# Nanobody mutations at the interface with a DUF1488 protein

The target was a DUF1488 domain-containing protein from Herbaspirillum, possibly a single domain of it. Its site comprised a helical stretch from Glu59 to Asn75, the loop residue Arg77, and an N-terminal segment formed by Val5, Met6 and Gly7.

Target sequence: MDIEVMGQYEIVLEAFSNLSNTGWMPFVTIYRGRSSSRRSICVVQRQRVETNLPAHSREQAIEAARAFAAQRIGNGRL

Starting nanobody: EVQLVESGGGLVQAGGSLRLSCVASGIDVSSASMAWYRQPPGNERDWVATIGRFLILYADSVKGRFTVSRDNAKNTLYLQMNSLEPEDTATYYCWDPRRGIWGQGTLVTVSS

The two are predicted to dock like this:
Amino acid sequence: MDIEVMGQYEIVLEAFSNLSNTGWMPFVTIYRGRSSSRRSICVVQRQRVETNLPAHSREQAIEAARAFAAQRIGNGRL
Amino acid sequence: EVQLVESGGGLVQAGGSLRLSCVASGIDVSSASMAWYRQPPGNERDWVATIGRFLILYADSVKGRFTVSRDNAKNTLYLQMNSLEPEDTATYYCWDPRRGIWGQGTLVTVSS
Repeated sequence: MDIEVMGQYEIVLEAFSNLSNTGWMPFVTIYRGRSSSRRSICVVQRQRVETNLPAHSREQAIEAARAFAAQRIGNGRL
Repeated sequence: EVQLVESGGGLVQAGGSLRLSCVASGIDVSSASMAWYRQPPGNERDWVATIGRFLILYADSVKGRFTVSRDNAKNTLYLQMNSLEPEDTATYYCWDPRRGIWGQGTLVTVSS
């Protein structure tokens, strides 16, 4: 589980190996405010990030989740 | 103190090419994720491309025509735009999501 700051948002990035252990599945949660704070608001519920194929490593899955979060934030609809 | 400065925009004929640059100061472009956005005249800002350590993503509308890259030694992000069409006319911005900062933009006008 990785927690990162993007402007006024904090994002929670997770990666889990699939059932066959052949790849990694990315997950993302986005909070407005700090995710550890009782005053933060979850603006994107924890969800799996769609990829064409499972990522080859945990780090690649985390990067896919990060890219998804950055795009949601940059598009300005949160 | 932290700045992103886009350049390389201009007027180009349809089918032409341009390379945009985003020079960063006060931050390191080797950050895990940097992006290009564009804002067509009178429209909302649209995502164009993302470059990270292990991935590069493109909007479907530019895939195969645009290439994003970076030169960490020059602290610069690039957007190579080929096969330009009038629909690519926009102000192009680079974006650092972790710091929440945008450049001032560079205008690309594609004429038919």

Residues were numbered sequentially along each chain, not by an antibody scheme. All structures and binding outcomes were computed, and none was tested experimentally.

In the starting model, binder Arg53, Phe54 and Leu55 in CDR2 gathered around target Glu63. In CDR3, binder Trp95 lay against the helix, while Pro97 and Arg98 reached the N-terminal segment. The binder's framework residues Tyr37, Glu44, Trp47 and Trp102 met the target between Gln71 and Arg77.

## Step 1: p.Pro97Ser

The CDR3 mutation p.Pro97Ser was predicted to diminish binding sharply. Binder Pro97 had rested against target Met6 and Ala70 and shared a backbone hydrogen bond with Gly7. The serine variant could not be placed reliably on the target. Serine is polar and more flexible than proline, so it probably sacrificed both nonpolar contact and loop rigidity. The starting design was retained.

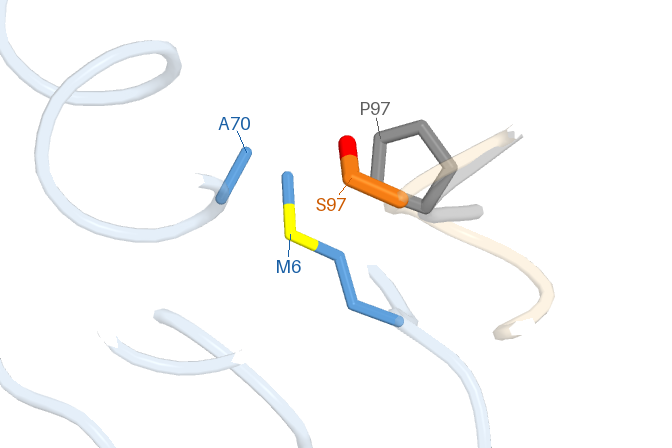
Binder p.Pro97Ser overlaid on the earlier pose, with the old side chain gray, the new one orange, and target Met6 and Ala70 blue. Each close-up shows one of several predicted models, with close polar atoms joined by dashes; the text counts only contacts that most of the models share.

## Step 2: p.Asp28Thr/p.Pro97Ser

The pair p.Asp28Thr/p.Pro97Ser scored far below the starting design. Binder Asp28 in CDR1 had made no consistent target contact, whereas Pro97 had touched target Met6 and Ala70. Again no dependable binding geometry emerged. The serine alone had sufficed for such a loss, and the threonine did not rescue it.

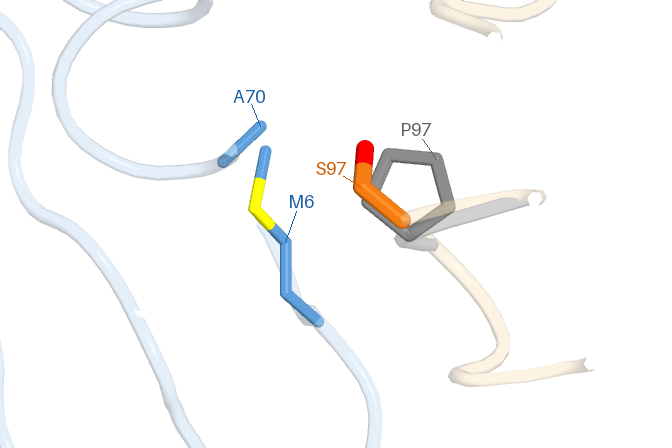
The p.Pro97Ser mutation of the pair, superimposed on the earlier pose beside target Met6 and Ala70.

## Step 3: p.Phe54Leu/p.Arg98Lys

With p.Phe54Leu/p.Arg98Lys, the nanobody was a better predicted binder than the starting design. Like phenylalanine, binder Leu54 lay against target Glu59, Gln60 and Glu63 and hydrogen-bonded to Glu63 through its backbone. Binder Lys98 preserved the backbone bond to target Gly7, while Leu55 lost its backbone bond to target Glu63.

These contacts did not explain the gain, and neither mutation was tested alone. Both were carried forward in the best design so far.

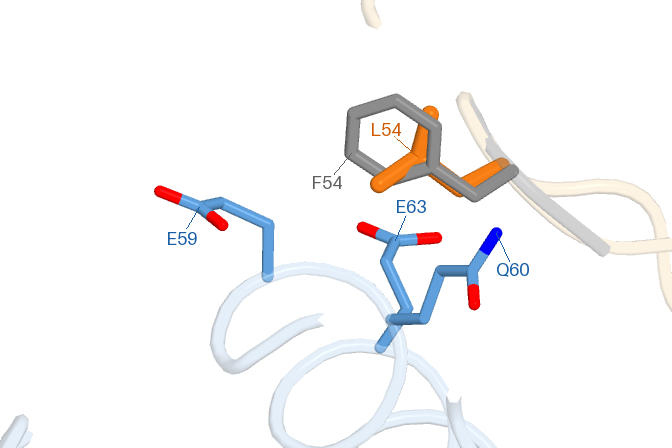
Binder p.Phe54Leu beside target Glu59, Gln60 and Glu63.

## Step 4: p.Pro97Glu

Introducing p.Pro97Glu gave a much poorer predicted binder than the best design so far. The binder's proline had contacted target Met6 and Ala70, but the glutamate variant had no credible placement. A carboxylate presumably suited this nonpolar patch badly, although loss of the ring could account for the serine and glutamate results alike.

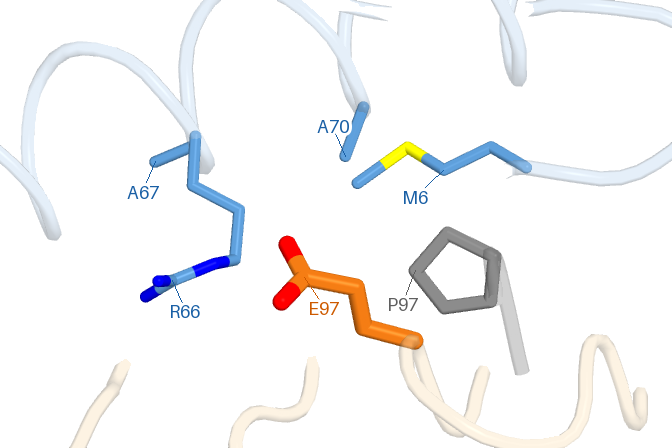
Binder p.Pro97Glu with target Met6, Arg66, Ala67 and Ala70.

## Step 5: p.Pro97Ser

Repeated in the design carrying Leu54 and Lys98, p.Pro97Ser scored far below that design. Without the ring that had met target Met6 and Ala70, the binder's position was once more uncertain. The preference for proline thus persisted after its neighbor had changed.

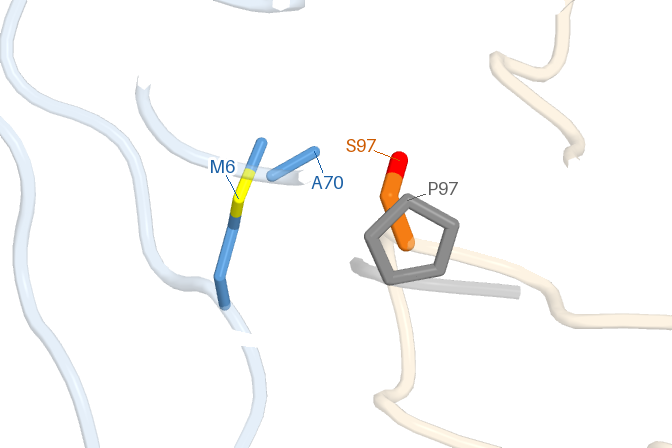
Binder p.Pro97Ser mapped onto the earlier pose near target Met6 and Ala70.

## Step 6: p.Leu57Gln

In CDR2, p.Leu57Gln was predicted to diminish binding greatly. Binder Leu57 had only grazed target Ala67, yet the glutamine variant yielded no trustworthy complex. So slight a contact hardly explained the loss; leucine may instead have supported the shape of CDR2.

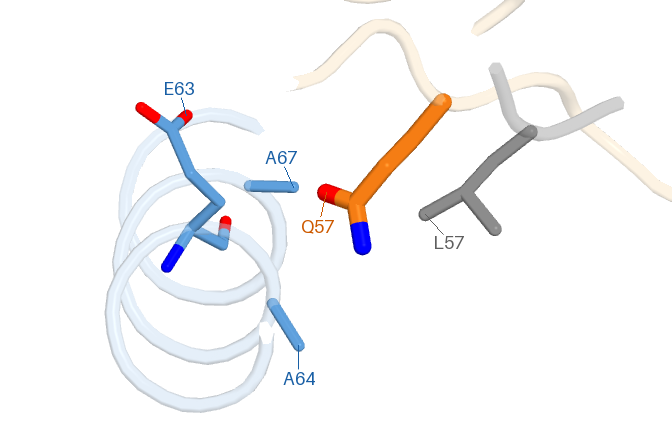
Binder p.Leu57Gln near target Glu63, Ala64 and Ala67.

## Step 7: p.Arg99Asn/p.Gly100Phe

The CDR3 pair p.Arg99Asn/p.Gly100Phe scored about level with the best design so far. Both original residues had lightly brushed target Gly7. Binder Asn99 made no steady contact, while Phe100 settled against target Met6, Gly7 and Ile73.

Elsewhere, binder Leu55 regained its backbone bond to target Glu63, and binder Trp102 gained contact with target Gly74. Hydrogen bonds from binder Tyr37 to target Asn75 and from binder Lys98 to target Gly7 disappeared. Gains and losses may have canceled, and the pair was not kept.

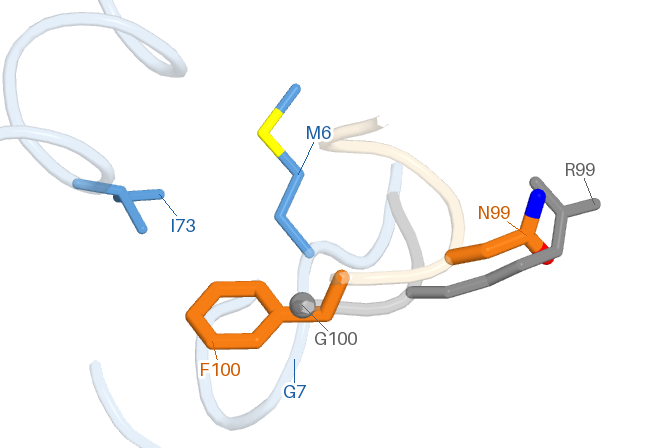
Binder p.Arg99Asn/p.Gly100Phe with target Met6, Gly7 and Ile73.

## Step 8: p.Arg53Tyr

The p.Arg53Tyr variant was a far poorer predicted binder. Binder Arg53 had hydrogen-bonded to target Glu63 through its backbone, and with tyrosine the complex could not be modelled with confidence. Tyrosine could in principle make the same bond, which suggested a side-chain effect, perhaps the loss of positive charge near target Glu59 and Glu63.

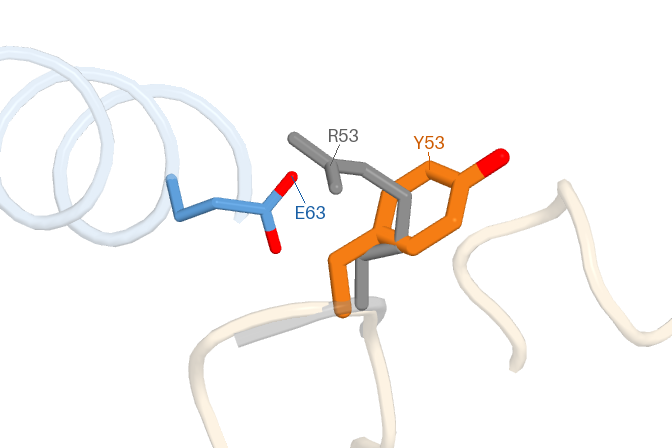
Binder p.Arg53Tyr overlaid on the earlier pose next to target Glu63.

## Step 9: p.Leu54Arg/p.Lys98Leu

Together, p.Leu54Arg/p.Lys98Leu were predicted to diminish binding severely. Binder Leu54 had covered target Glu59, Gln60 and Glu63, and binder Lys98 had bonded to the backbone of target Gly7. The double mutant had no reliable orientation, despite adding a positive charge beside acidic residues. Either mutation, or both, could have been responsible.

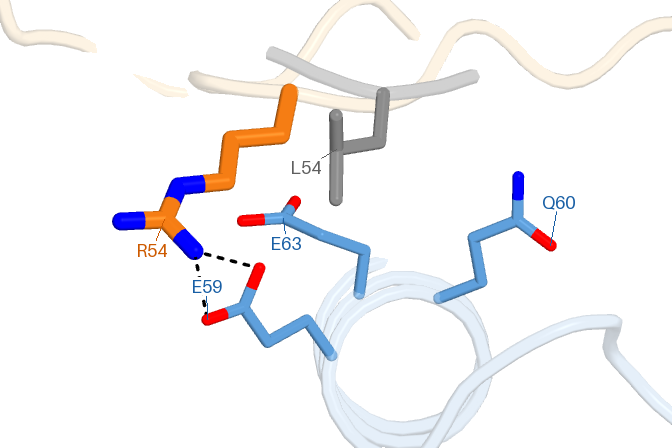
The p.Leu54Arg mutation of the pair, with target Glu59, Gln60 and Glu63.

## Step 10: p.Trp95Val

With p.Trp95Val, the design scored far below the best design so far. The broad ring system of binder Trp95 had spanned target Ala70, Ile73 and Gly74, and no convincing complex was obtained without it. Alanine and glycine leave a shallow surface on a helix, which valine was probably too short to cover.

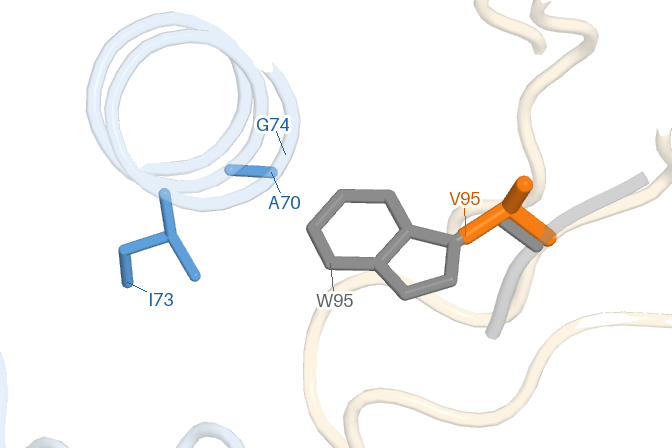
Binder p.Trp95Val superimposed on the earlier pose against target Ala70, Ile73 and Gly74.

## Step 11: p.Gly52Asn

A much poorer predicted binder resulted from p.Gly52Asn. Binder Gly52 in CDR2 had made only marginal contact with target Glu63, and the asparagine variant could not be positioned with any certainty. An added side chain may have crowded the loop or altered the backbone that held this glutamate.

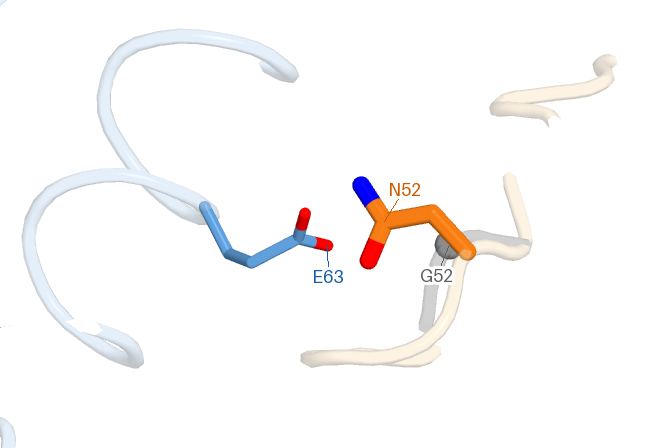
Binder p.Gly52Asn placed on the earlier pose beside target Glu63.

## Step 12: p.Leu57Met

The substitution p.Leu57Met was predicted to diminish binding substantially. Methionine skimmed target Ala67 as leucine had, but binder Leu55 lost its contact with that alanine. Because glutamine had also fared badly, the branched shape of Leu57 may have mattered, possibly by bracing Leu55.

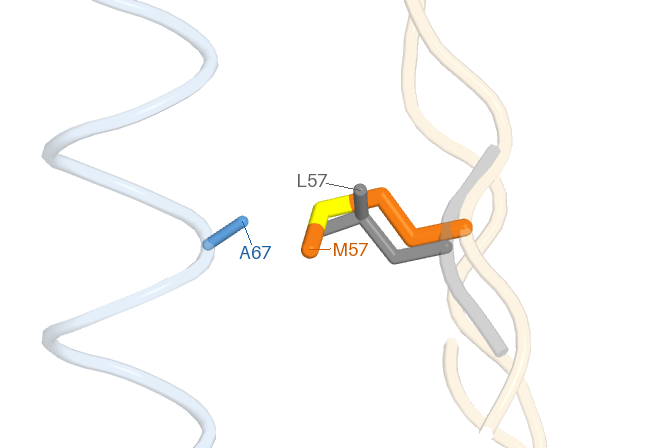
Binder p.Leu57Met next to target Ala67.

## Step 13: p.Ser33Gln

In CDR1, p.Ser33Gln left predicted binding essentially unchanged. Binder Ser33 had scarcely reached target Arg66. Glutamine lay against target Arg66 and Ala67 and hydrogen-bonded to the Ala67 backbone, while binder Leu55 recovered its backbone bond to target Glu63. The cost of removing water from the amide may have offset these additions. The mutation was not retained.

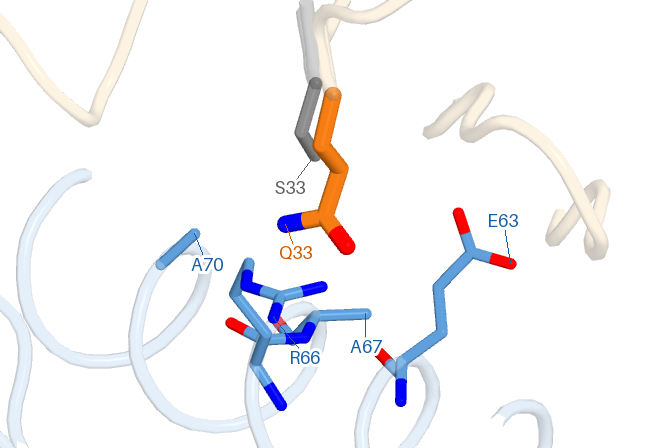
Binder p.Ser33Gln among target Glu63, Arg66, Ala67 and Ala70.

## Step 14: p.Leu55Val

The p.Leu55Val variant scored far below the best design so far. Binder Leu55 had extended across target Glu63, Ala64 and Ala67, whereas valine reached only Glu63. Binder Leu54 also lost its backbone bond to that glutamate. The shorter, beta-branched side chain apparently covered less of the helix and unsettled the loop.

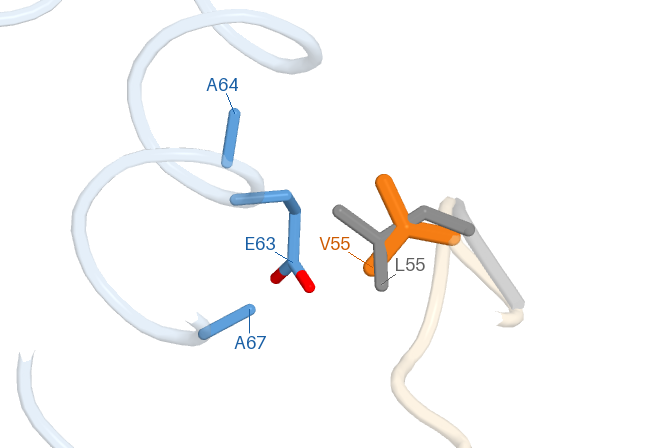
Binder p.Leu55Val with target Glu63, Ala64 and Ala67.

## Step 15: p.Ser33Leu

The mutation p.Ser33Leu was predicted to boost binding. Where serine had just touched target Arg66, binder Leu33 nestled against both Arg66 and Ala67. Glutamine had reached the same residues without benefit, suggesting that a nonpolar side chain better suited the alanine methyl group and the aliphatic part of arginine. Leu33 joined Leu54 and Lys98 in the best design so far.

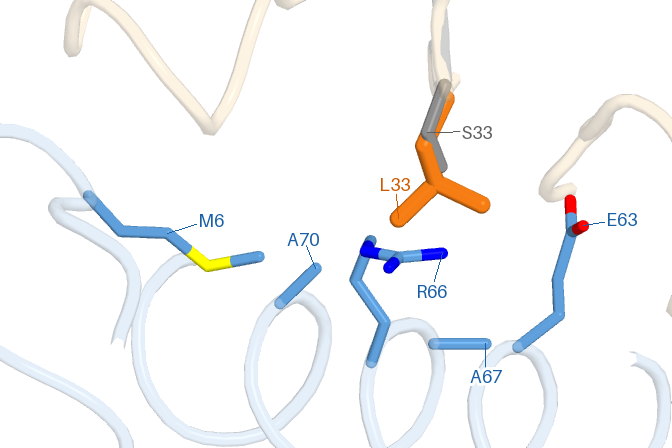
Binder p.Ser33Leu with target Met6, Glu63, Arg66, Ala67 and Ala70.

## Step 16: p.Leu55Tyr

Made in the Leu33 design, p.Leu55Tyr produced a far poorer predicted binder. Tyrosine kept leucine's contacts with target Glu63, Ala64 and Ala67 and added a hydrogen bond to the Glu63 backbone, so the contacts did not account for the loss. Taken with valine, the result suggested a narrow tolerance for size and shape. Leucine was retained.

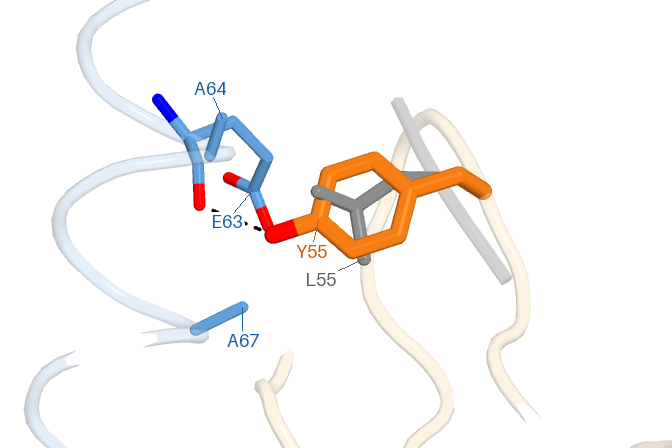
Binder p.Leu55Tyr against target Glu63, Ala64 and Ala67.

## Final design: p.Ser33Leu/p.Phe54Leu/p.Arg98Lys

The best design overall came from step 15. It scored far above the starting nanobody, and its interface was modelled with confidence.

Final sequence: EVQLVESGGGLVQAGGSLRLSCVASGIDVSSALMAWYRQPPGNERDWVATIGRLLILYADSVKGRFTVSRDNAKNTLYLQMNSLEPEDTATYYCWDPKRGIWGQGTLVTVSS

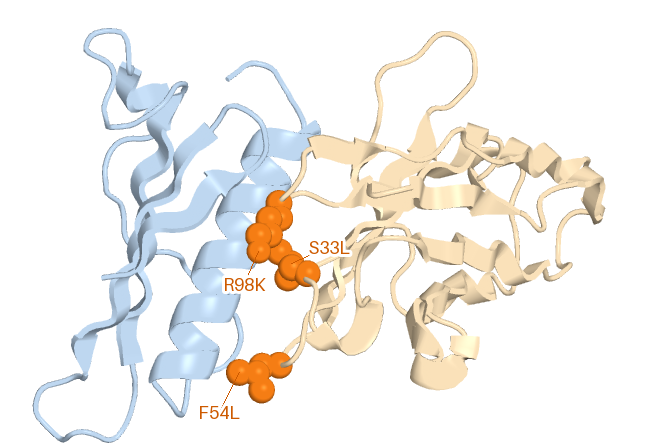
The final complex, with the target pale blue, the binder pale orange, and side chains differing from the start as orange spheres.

## What the predictions favored

Around target Glu63, the predictions favored a CDR2 that offered backbone hydrogen bonds, with glycine at binder position 52, arginine at 53 and leucines at 55 and 57. In the final model, binder Arg53 also formed a salt bridge with target Glu59. Binder Leu54 and Lys98 were supported only as a pair.

Further along the helix, nonpolar side chains were preferred: binder Leu33 against target Arg66 and Ala67, the large Trp95 over target Ala70, Ile73 and Gly74, and the rigid Pro97 against target Met6 and Ala70.

The framework completed the modelled interface, although it was never mutated. Binder Tyr37 hydrogen-bonded to target Gln71 and Asn75, Arg45 bonded to the backbone of target Gly74, Trp47 rested on target Gln71, and Glu44 formed a salt bridge with target Arg77.

The predictions disfavored polar replacements for binder Pro97, a small residue at 95, asparagine at 52, tyrosine at 53, and even conservative changes at 55 and 57. Extra contacts or hydrogen bonds did not by themselves improve predicted binding; the one gain traceable to a single mutation came from extending a nonpolar side chain onto the helix.